The target is the tRNA-splicing endonuclease subunit Sen15 domain-containing protein from Wallemia mellicola.

Target sequence: MESTYKFKHIQPYLSKYPKLSLSLFQTYHDLSLSQKWYSIDFIELEELKYVILVGKKTMKHNDTVIIPTNIYDNLSLDLLNNIISSTDYSRDVHYISIVGQDSSCVYYRIQAGLMKPDDLRVL

Starting nanobody sequence: QVQLQESGGGLVQAGGSLTLSCAVSGLTFSTRAMGWFRQAPGKEREFVAAINPLGDNTYYTDSVKGRFTISRDNAKNTVFLQMNSLKPEDTAVYYCAASKYKRSGVPPEESDYGYWGQGTQVTVSS

The predicted pose of the binder on its target:
């Protein structure tokens, strides 16, 4: 399957939210180029000054919400809850993408009670 | 405050063409995905076509692929639907819609759209 990567789609968010740029770019790069997701959409949560990704790993999958974050940024529980509750995607599967210096992404599934990492994917 | 105003509907013979336009005010048009939906008498409203904010990604329902073309002009805050090779089953009220959120992609689901026009009638006679 061809990659869905298009720099023009992410560029406005990198410019508007420089604090998010590393986590957002590396997550998009991993999902689009390494994992080759079928579709990836950026949704701006302007009131929260945050950008999330929503996409489908394959054409037949339901949407998955990915909340990009930097290993050095502390994503508070309040902000996380506000992100999850602020969209119509509240019932979809949610992951946090934690981006490290080596361009690796570690994904944690968010659900009531125990959170577990999804399978790690080496780029 | 937000207004979406469709125009260009009317009566046309089968095989003919129409261009629908939708002028948008009261929101930041260039950051929203735009869509066209239609509702025939006695049927549910259905998705027809959508276009992302940049205009480089489009999506069409199967029954209109190759006949309809969605486009947008961000300088004029206008989205268009060029309808060619019209068939009687294309008869419907056509609605313009804008996405609830600023986004980069093309959402095909009605629930992704939060701003709607009043609709314009398209009637295709045999």
């Amino acid at each position: 399957m061809e990659s869905t990567y298009k720099f023009k789609h992410i560029q406005p968010y990198l410019s508007k939210y420089p604090k998010l740029s590393l986590s957002l770019f590396q997550t998009y790069h991993d999902l689009s180029l390494s994992q080759k997701w079928y579709s990836i959409d950026f949704i701006e949560l302007e009131e929260l000054k945050y950008v999330i990704l929503v996409g489908k790993k394959t054409m037949k999958h339901n949407d998955t919400v990915i909340i990009p974050t930097n290993i050095y940024d502390n994503l508070s529980l309040d902000l996380l809850n506000n992100i999850i509750s602020s969209t119509d995607y509240s019932r979809d599967v949610h992951y946090i993408s934690i981006v490290g210096q080596d361009s690796s992404c570690v994904y944690y599934r968010i659900q009531a009670g125990l959170m577990k990492p999804d399978d790690l994917r080496v780029l | 405050q937000v207004q979406l105003q469709e125009s260009g509907g009317g009566l046309v013979q089968a095989g003919g063409s129409l261009t629908l336009s939708c002028a948008v005010s009261g929101l930041t048009f260039s950051t929203r995905a735009m869509g066209w939906f239609r509702q025939a008498p006695g049927k549910e409203r259905e998705f027809v076509a959508a276009i992302n904010p940049l205009g480089d990604n489009t999506y069409y329902t199967d029954s209109v692929k190759g006949r309809f073309t969605i486009s947008r002009d961000n300088a004029k805050n206008t989205v268009f639907l060029q309808m060619n090779s019209l068939k009687p089953e294309d008869t419907a009220v056509y609605y313009c819609a804008a996405s609830k959120y600023k986004r980069s992609g093309v959402p095909p689901e009605e629930s992704d759209y939060g701003y709607w026009g009043q609709g314009t009638q398209v009637t295709v006679s045999s």

All structures and outcomes here come from computed predictions of the interface, not from measurements.

## Round 1: Position 54

The first substitution is L to E at position 54, in the binder's CDR2 loop, where leucine rests against K8 and H9 of a target helix. The variant is predicted to perform far worse than the parent sequence, which is kept. E54 touches and hydrogen-bonds to target H9, but its contact with K8 is gone, and binder D56 loses hold of H9. A second carboxylate so near D56 probably unsettles the loop.

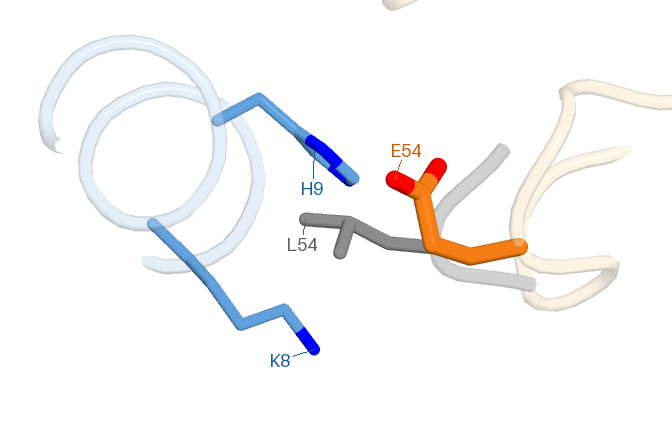
L to E at position 54 beside target K8 and H9, with the old side chain gray, the new one orange and target residues blue. These views use one predicted model apiece and draw its polar contacts as dashes; the discussion ignores those that don't recur across predictions.

## Round 2: Positions 100, 101 and 104

This round changes CDR3: K to H at position 100, Y to T at 101 and S to K at 104. K100 forms a salt bridge with target D88, Y101 contacts target I43 and S86, and S104 hydrogen-bonds to target D41 and F42. Predicted binding suffers greatly, and the parent sequence stands. No reliable bound arrangement emerges. Disturbing several anchors at once is a likely cause, but their effects cannot be separated.

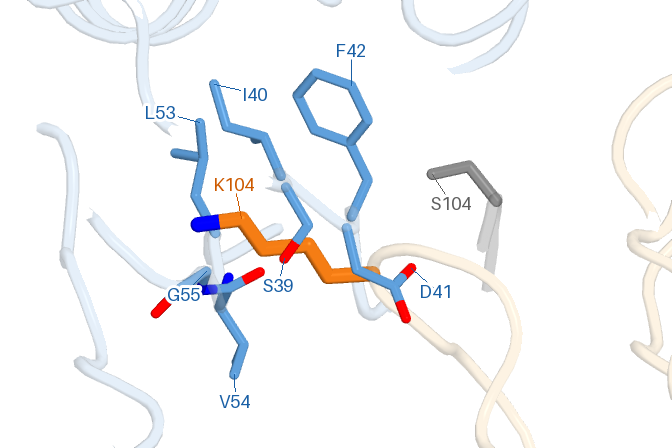
S to K at position 104, laid onto the parent's pose near target I40, D41 and F42.

## Round 3: Position 112

The substitution is D to K at position 112, in CDR3, where aspartate hydrogen-bonds to Y89 in a target loop. It makes predicted binding stronger, and the variant becomes the parent sequence. K112 lies against target Y89, while binder E109 comes near the like-charged target D63. The gain plausibly comes from replacing a negative charge with a positive one near target D88.

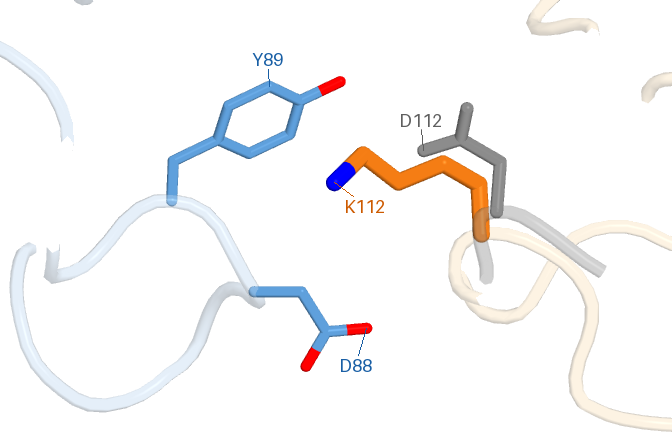
D to K at position 112, with target D88 and Y89.

## Round 4: Positions 52, 54 and 111

N to H at position 52 and L to Q at 54, both in CDR2, accompany S to T at 111 in CDR3. N52 grazes target H9, L54 leans on target K8 and H9, and S111 just reaches target D88. For predicted binding, the combination is highly detrimental, and it is dropped. The binder cannot be placed with confidence. Losing the nonpolar leucine would fit round 1, though the other substitutions may contribute.

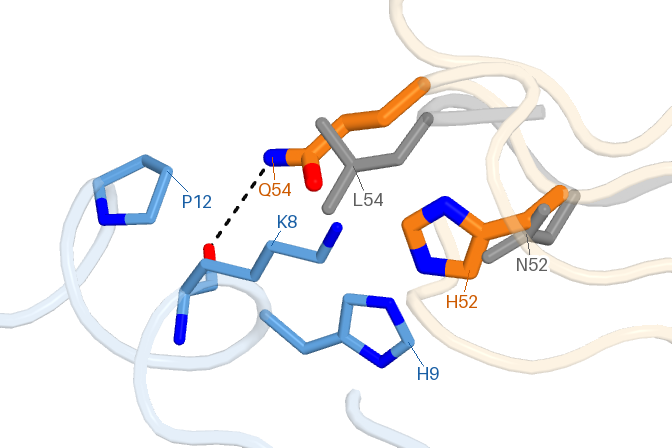
L to Q at position 54 and N to H at 52, with target K8, H9 and P12.

## Round 5: Positions 101, 103 and 104

The CDR3 substitutions are Y to G at position 101, R to K at 103 and S to P at 104. Y101 covers target I43, L45 and T87, R103 forms a salt bridge with target D41, and S104 pairs its backbone with target F42. The variant is predicted to perform far worse than the parent sequence and is discarded. Its placement is uncertain. Glycine removes the aromatic surface and proline lacks a backbone NH for strand pairing, so either could hurt, as could the shorter lysine.

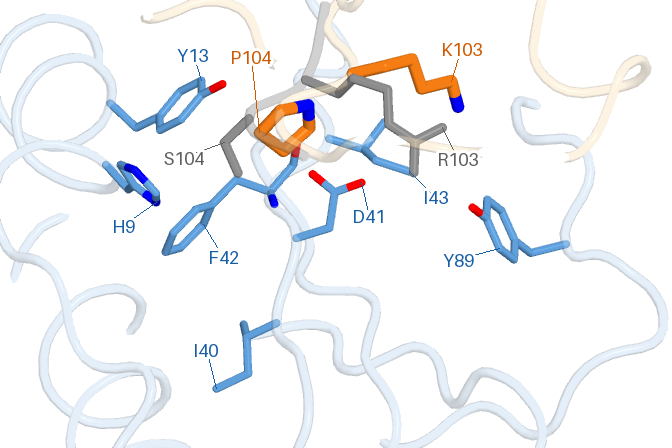
S to P at position 104 and R to K at 103, laid onto the parent's pose near target D41, F42, I43 and Y89.

## Round 6: Position 56

Next comes D to G at position 56, in CDR2. The aspartate makes a salt bridge with target K8 and a hydrogen bond to target H9. Modelled binding suffers severely, so D56 stays. Glycine keeps no lasting contact with the target, suggesting that the carboxylate helps fasten CDR2 to the helix.

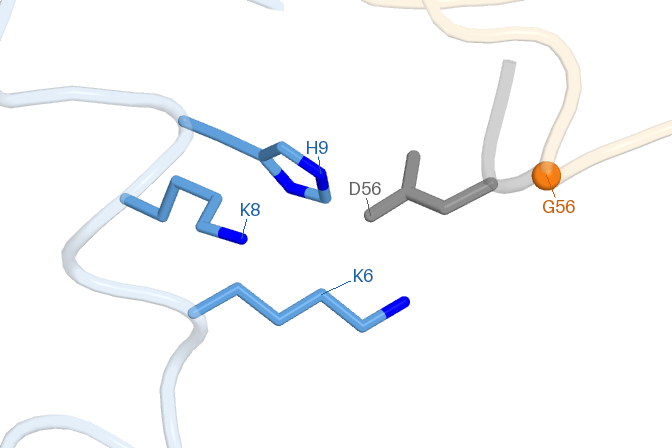
D to G at position 56, with target K6, K8 and H9.

## Round 7: Position 102

The substitution is K to N at position 102, in CDR3. The lysine pairs its backbone with target E44 and forms a salt bridge with target E46, but sits near the positive target K16. Predicted binding is little different, and the parent sequence is retained. N102 preserves the backbone pairing and adds a side-chain hydrogen bond to target E44. That bond and the relief of repulsion may offset the lost salt bridge.

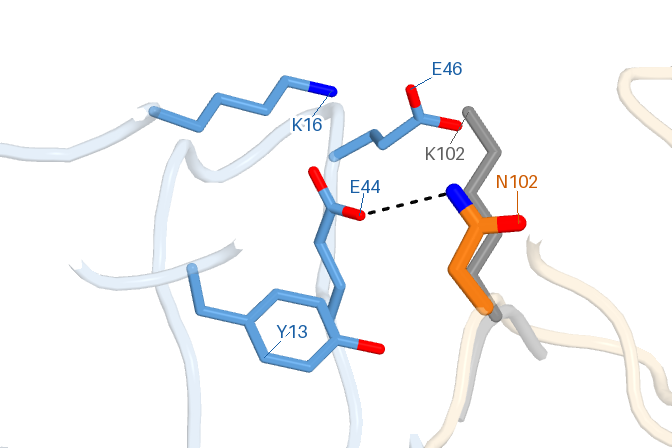
K to N at position 102, with target Y13, K16, E44 and E46.

## Round 8: Position 105

G to Y at position 105 alters a CDR3 residue whose backbone hydrogen-bonds to target D41. For computed binding, the substitution is strongly detrimental, and glycine is kept. No dependable complex is predicted. The ring may find no room beside the target strand, or the loop may need a backbone shape that only glycine adopts easily.

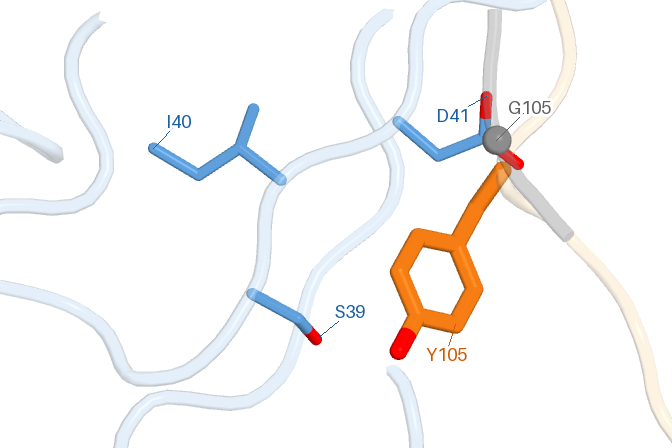
G to Y at position 105, laid onto the parent's pose near target S39, I40 and D41.

## Round 9: Position 57

N to R at position 57 replaces a CDR2 residue that has no persistent contact with the target. The variant is predicted to perform on par with the parent sequence and is not adopted. R57 reaches target H9 and hydrogen-bonds to the backbone of target T4. However, it approaches the positive target K6, and binder Y101 loses contact with target L45, so gains and losses may cancel.

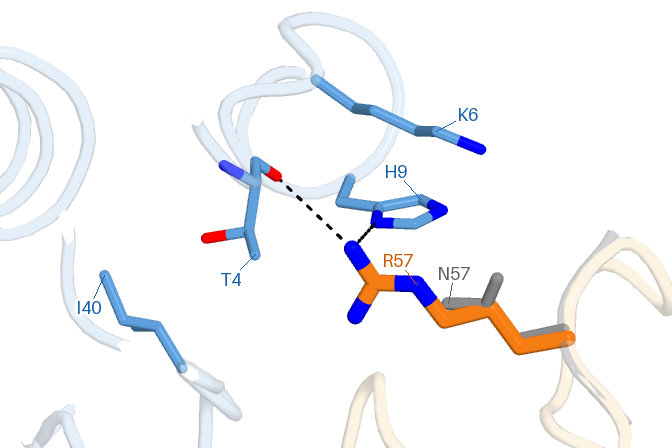
N to R at position 57, with target T4, K6, H9 and I40.

## Round 10: Position 112

The substitution is K to I at position 112, where the CDR3 lysine lies against target Y89. Predicted binding suffers, and K112 remains. Isoleucine does not stay in touch with the target. Binder Y101 also leaves target L45 and shifts its hydrogen bonding from target S86 to D88. Together with round 3, this suggests that a long, positive side chain suits the site better than an acidic or branched nonpolar one.

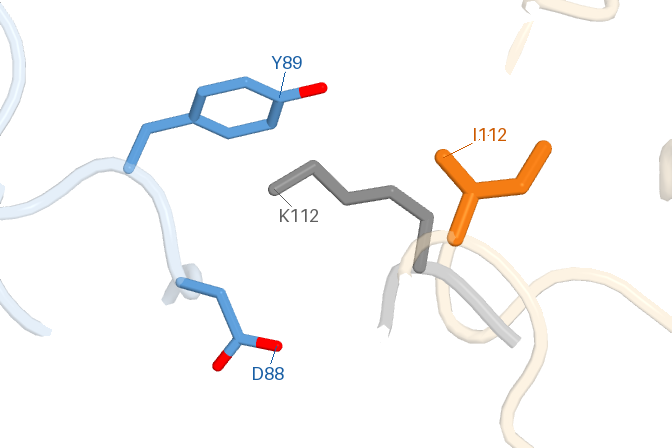
K to I at position 112, with target D88 and Y89.

## Round 11: Positions 52, 57 and 102

This round combines N to G at position 52, N to R at 57 and K to N at 102. In CDR2, N52 only brushes target H9 and N57 has no stable partner, while K102 in CDR3 engages target E44 and E46 near K16. The combination makes predicted binding stronger and becomes the parent sequence.

G52 makes no lasting contact, R57 touches and hydrogen-bonds to target H9, and N102 bonds to target E44 through backbone and side chain. The substitutions at 57 and 102 are each about neutral alone. Glycine may let CDR2 seat the arginine away from target K6, but it is not tested alone, so the credit belongs to the set.

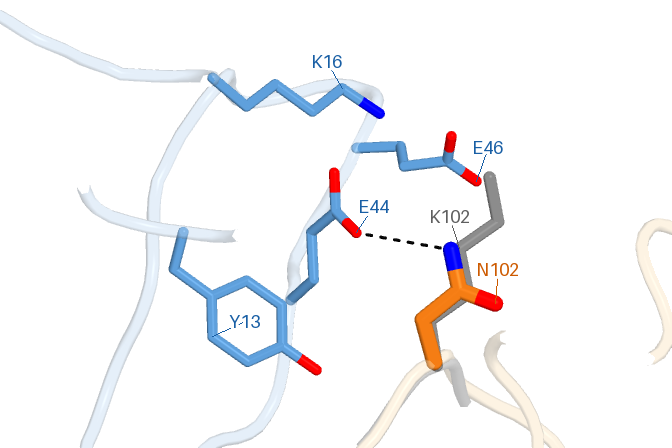
K to N at position 102, with target Y13, K16, E44 and E46.

## Round 12: Positions 57, 102 and 103

The substitutions are R to N at position 57, N to Y at 102 and R to Y at 103. R57 holds target H9, N102 holds target E44, and R103 contacts target D41, I43 and Y89. For predicted binding, the set is very detrimental, and it is rejected. The binder finds no well-defined position. Losing the salt bridge to target D41 and crowding the strand with aromatic rings are both possible causes.

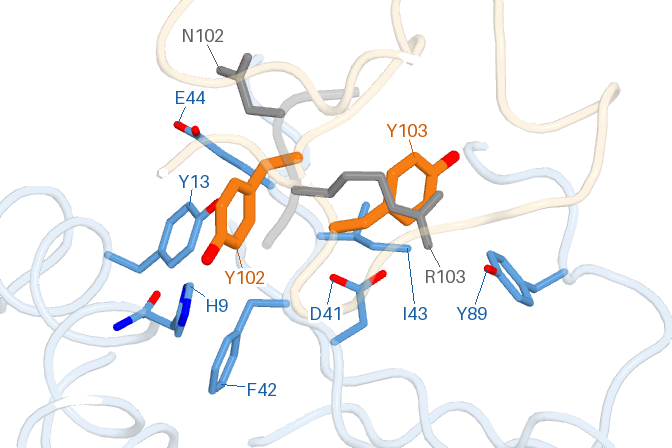
N to Y at position 102 and R to Y at 103, laid onto the parent's pose near target D41, I43, E44 and Y89.

## Round 13: Positions 54, 57 and 102

L to F at position 54 joins R to T at 57 and N to F at 102. L54 and R57 both meet the target helix at H9, and N102 meets the target strand at E44. The variant is predicted to perform far worse than the parent sequence, which carries on unchanged. The complex is too uncertain to show new contacts. The phenylalanines may be too bulky, and threonine may be too short to replace arginine.

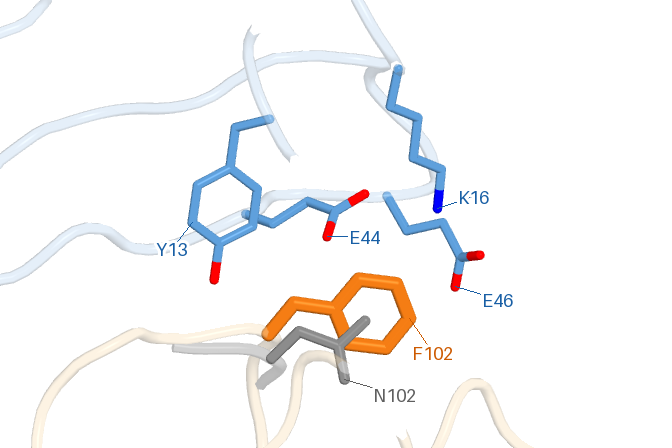
N to F at position 102, with target Y13, K16, E44 and E46.

## Round 14: Position 104

The substitution is S to I at position 104, where the CDR3 serine bonds to target D41 and F42 through both hydroxyl and backbone. Predicted binding is essentially unaffected, and serine stays. I104 keeps the backbone bonds and nestles among target Y5, H9, I10, Y13 and F42. Elsewhere, binder R57 shifts its hydrogen bond from target H9 to T4, and binder Y101 and R103 lose hydrogen bonds. The added packing appears to compensate for the lost polar contacts.

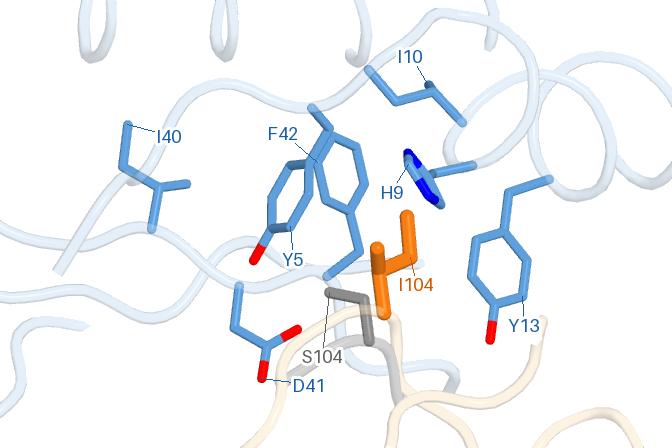
S to I at position 104, with target Y5, H9, I10, Y13, D41 and F42.

## Round 15: Position 56

D to Q at position 56 replaces the CDR2 partner of target K8 and H9 with a longer, neutral amide. It makes predicted binding much weaker, and the parent sequence is kept. Q56 has no stable contact, the binder shifts, and its R57 loses the hydrogen bond to target H9. Since neither glycine nor glutamine can stand in, the aspartate's charge, and perhaps its length, probably matters.

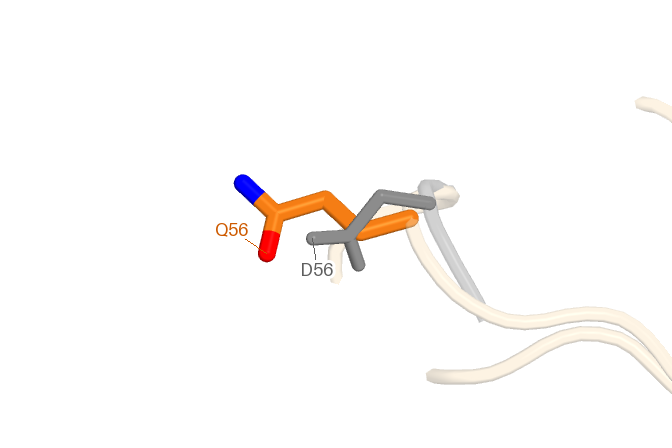
D to Q at position 56, with the parent binder laid onto the variant's pose.

## Round 16: Position 111

The substitution is S to D at position 111, a CDR3 residue that only skims target D88. For predicted binding it is about neutral, and serine is retained. D111 is just as marginal a contact, probably too peripheral for its negative charge to matter much.

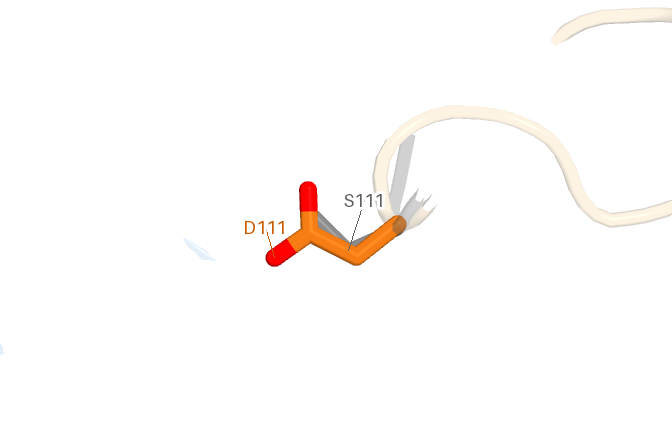
S to D at position 111, with no target residue near enough to be drawn.

## What the target wants

The best design comes from round 11 and is predicted to bind far better than the starting nanobody, with a confidently modelled interface. It carries N to G at position 52, N to R at 57, K to N at 102 and D to K at 112.

Final sequence: QVQLQESGGGLVQAGGSLTLSCAVSGLTFSTRAMGWFRQAPGKEREFVAAIGPLGDRTYYTDSVKGRFTISRDNAKNTVFLQMNSLKPEDTAVYYCAASKYNRSGVPPEESKYGYWGQGTQVTVSS

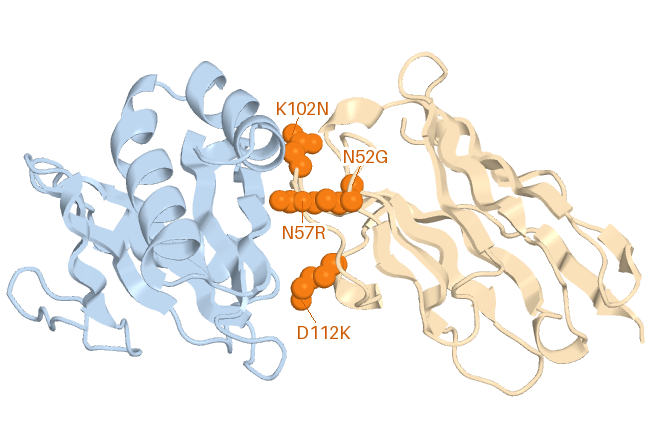
The final complex, with the target pale blue, the binder pale orange and side chains that differ from the start as orange spheres.

The predictions favor a CDR3 that runs along the target strand from D41 to E44, held by backbone hydrogen bonds from binder positions 102, 104 and 105. Lysine or asparagine serves at 102, and serine or isoleucine at 104, while glycine is strongly preferred to tyrosine at 105. Binder Y101 covers target I43 and L45, and binder K100 and R103 pair with target D88 and D41, although none of these binder residues is tested alone. Near target D88 and Y89, position 112 favors lysine over aspartate or isoleucine.

At the target helix bearing K8 and H9, the predictions favor a CDR2 with nonpolar L54 and acidic D56. Binder R57 adds contact with target H9, but a gain appears only in company with G52 and N102. The changes to avoid are glutamate at 54, loss of the charge at 56, bulk at 105, and combinations that replace L54, Y101 or R103.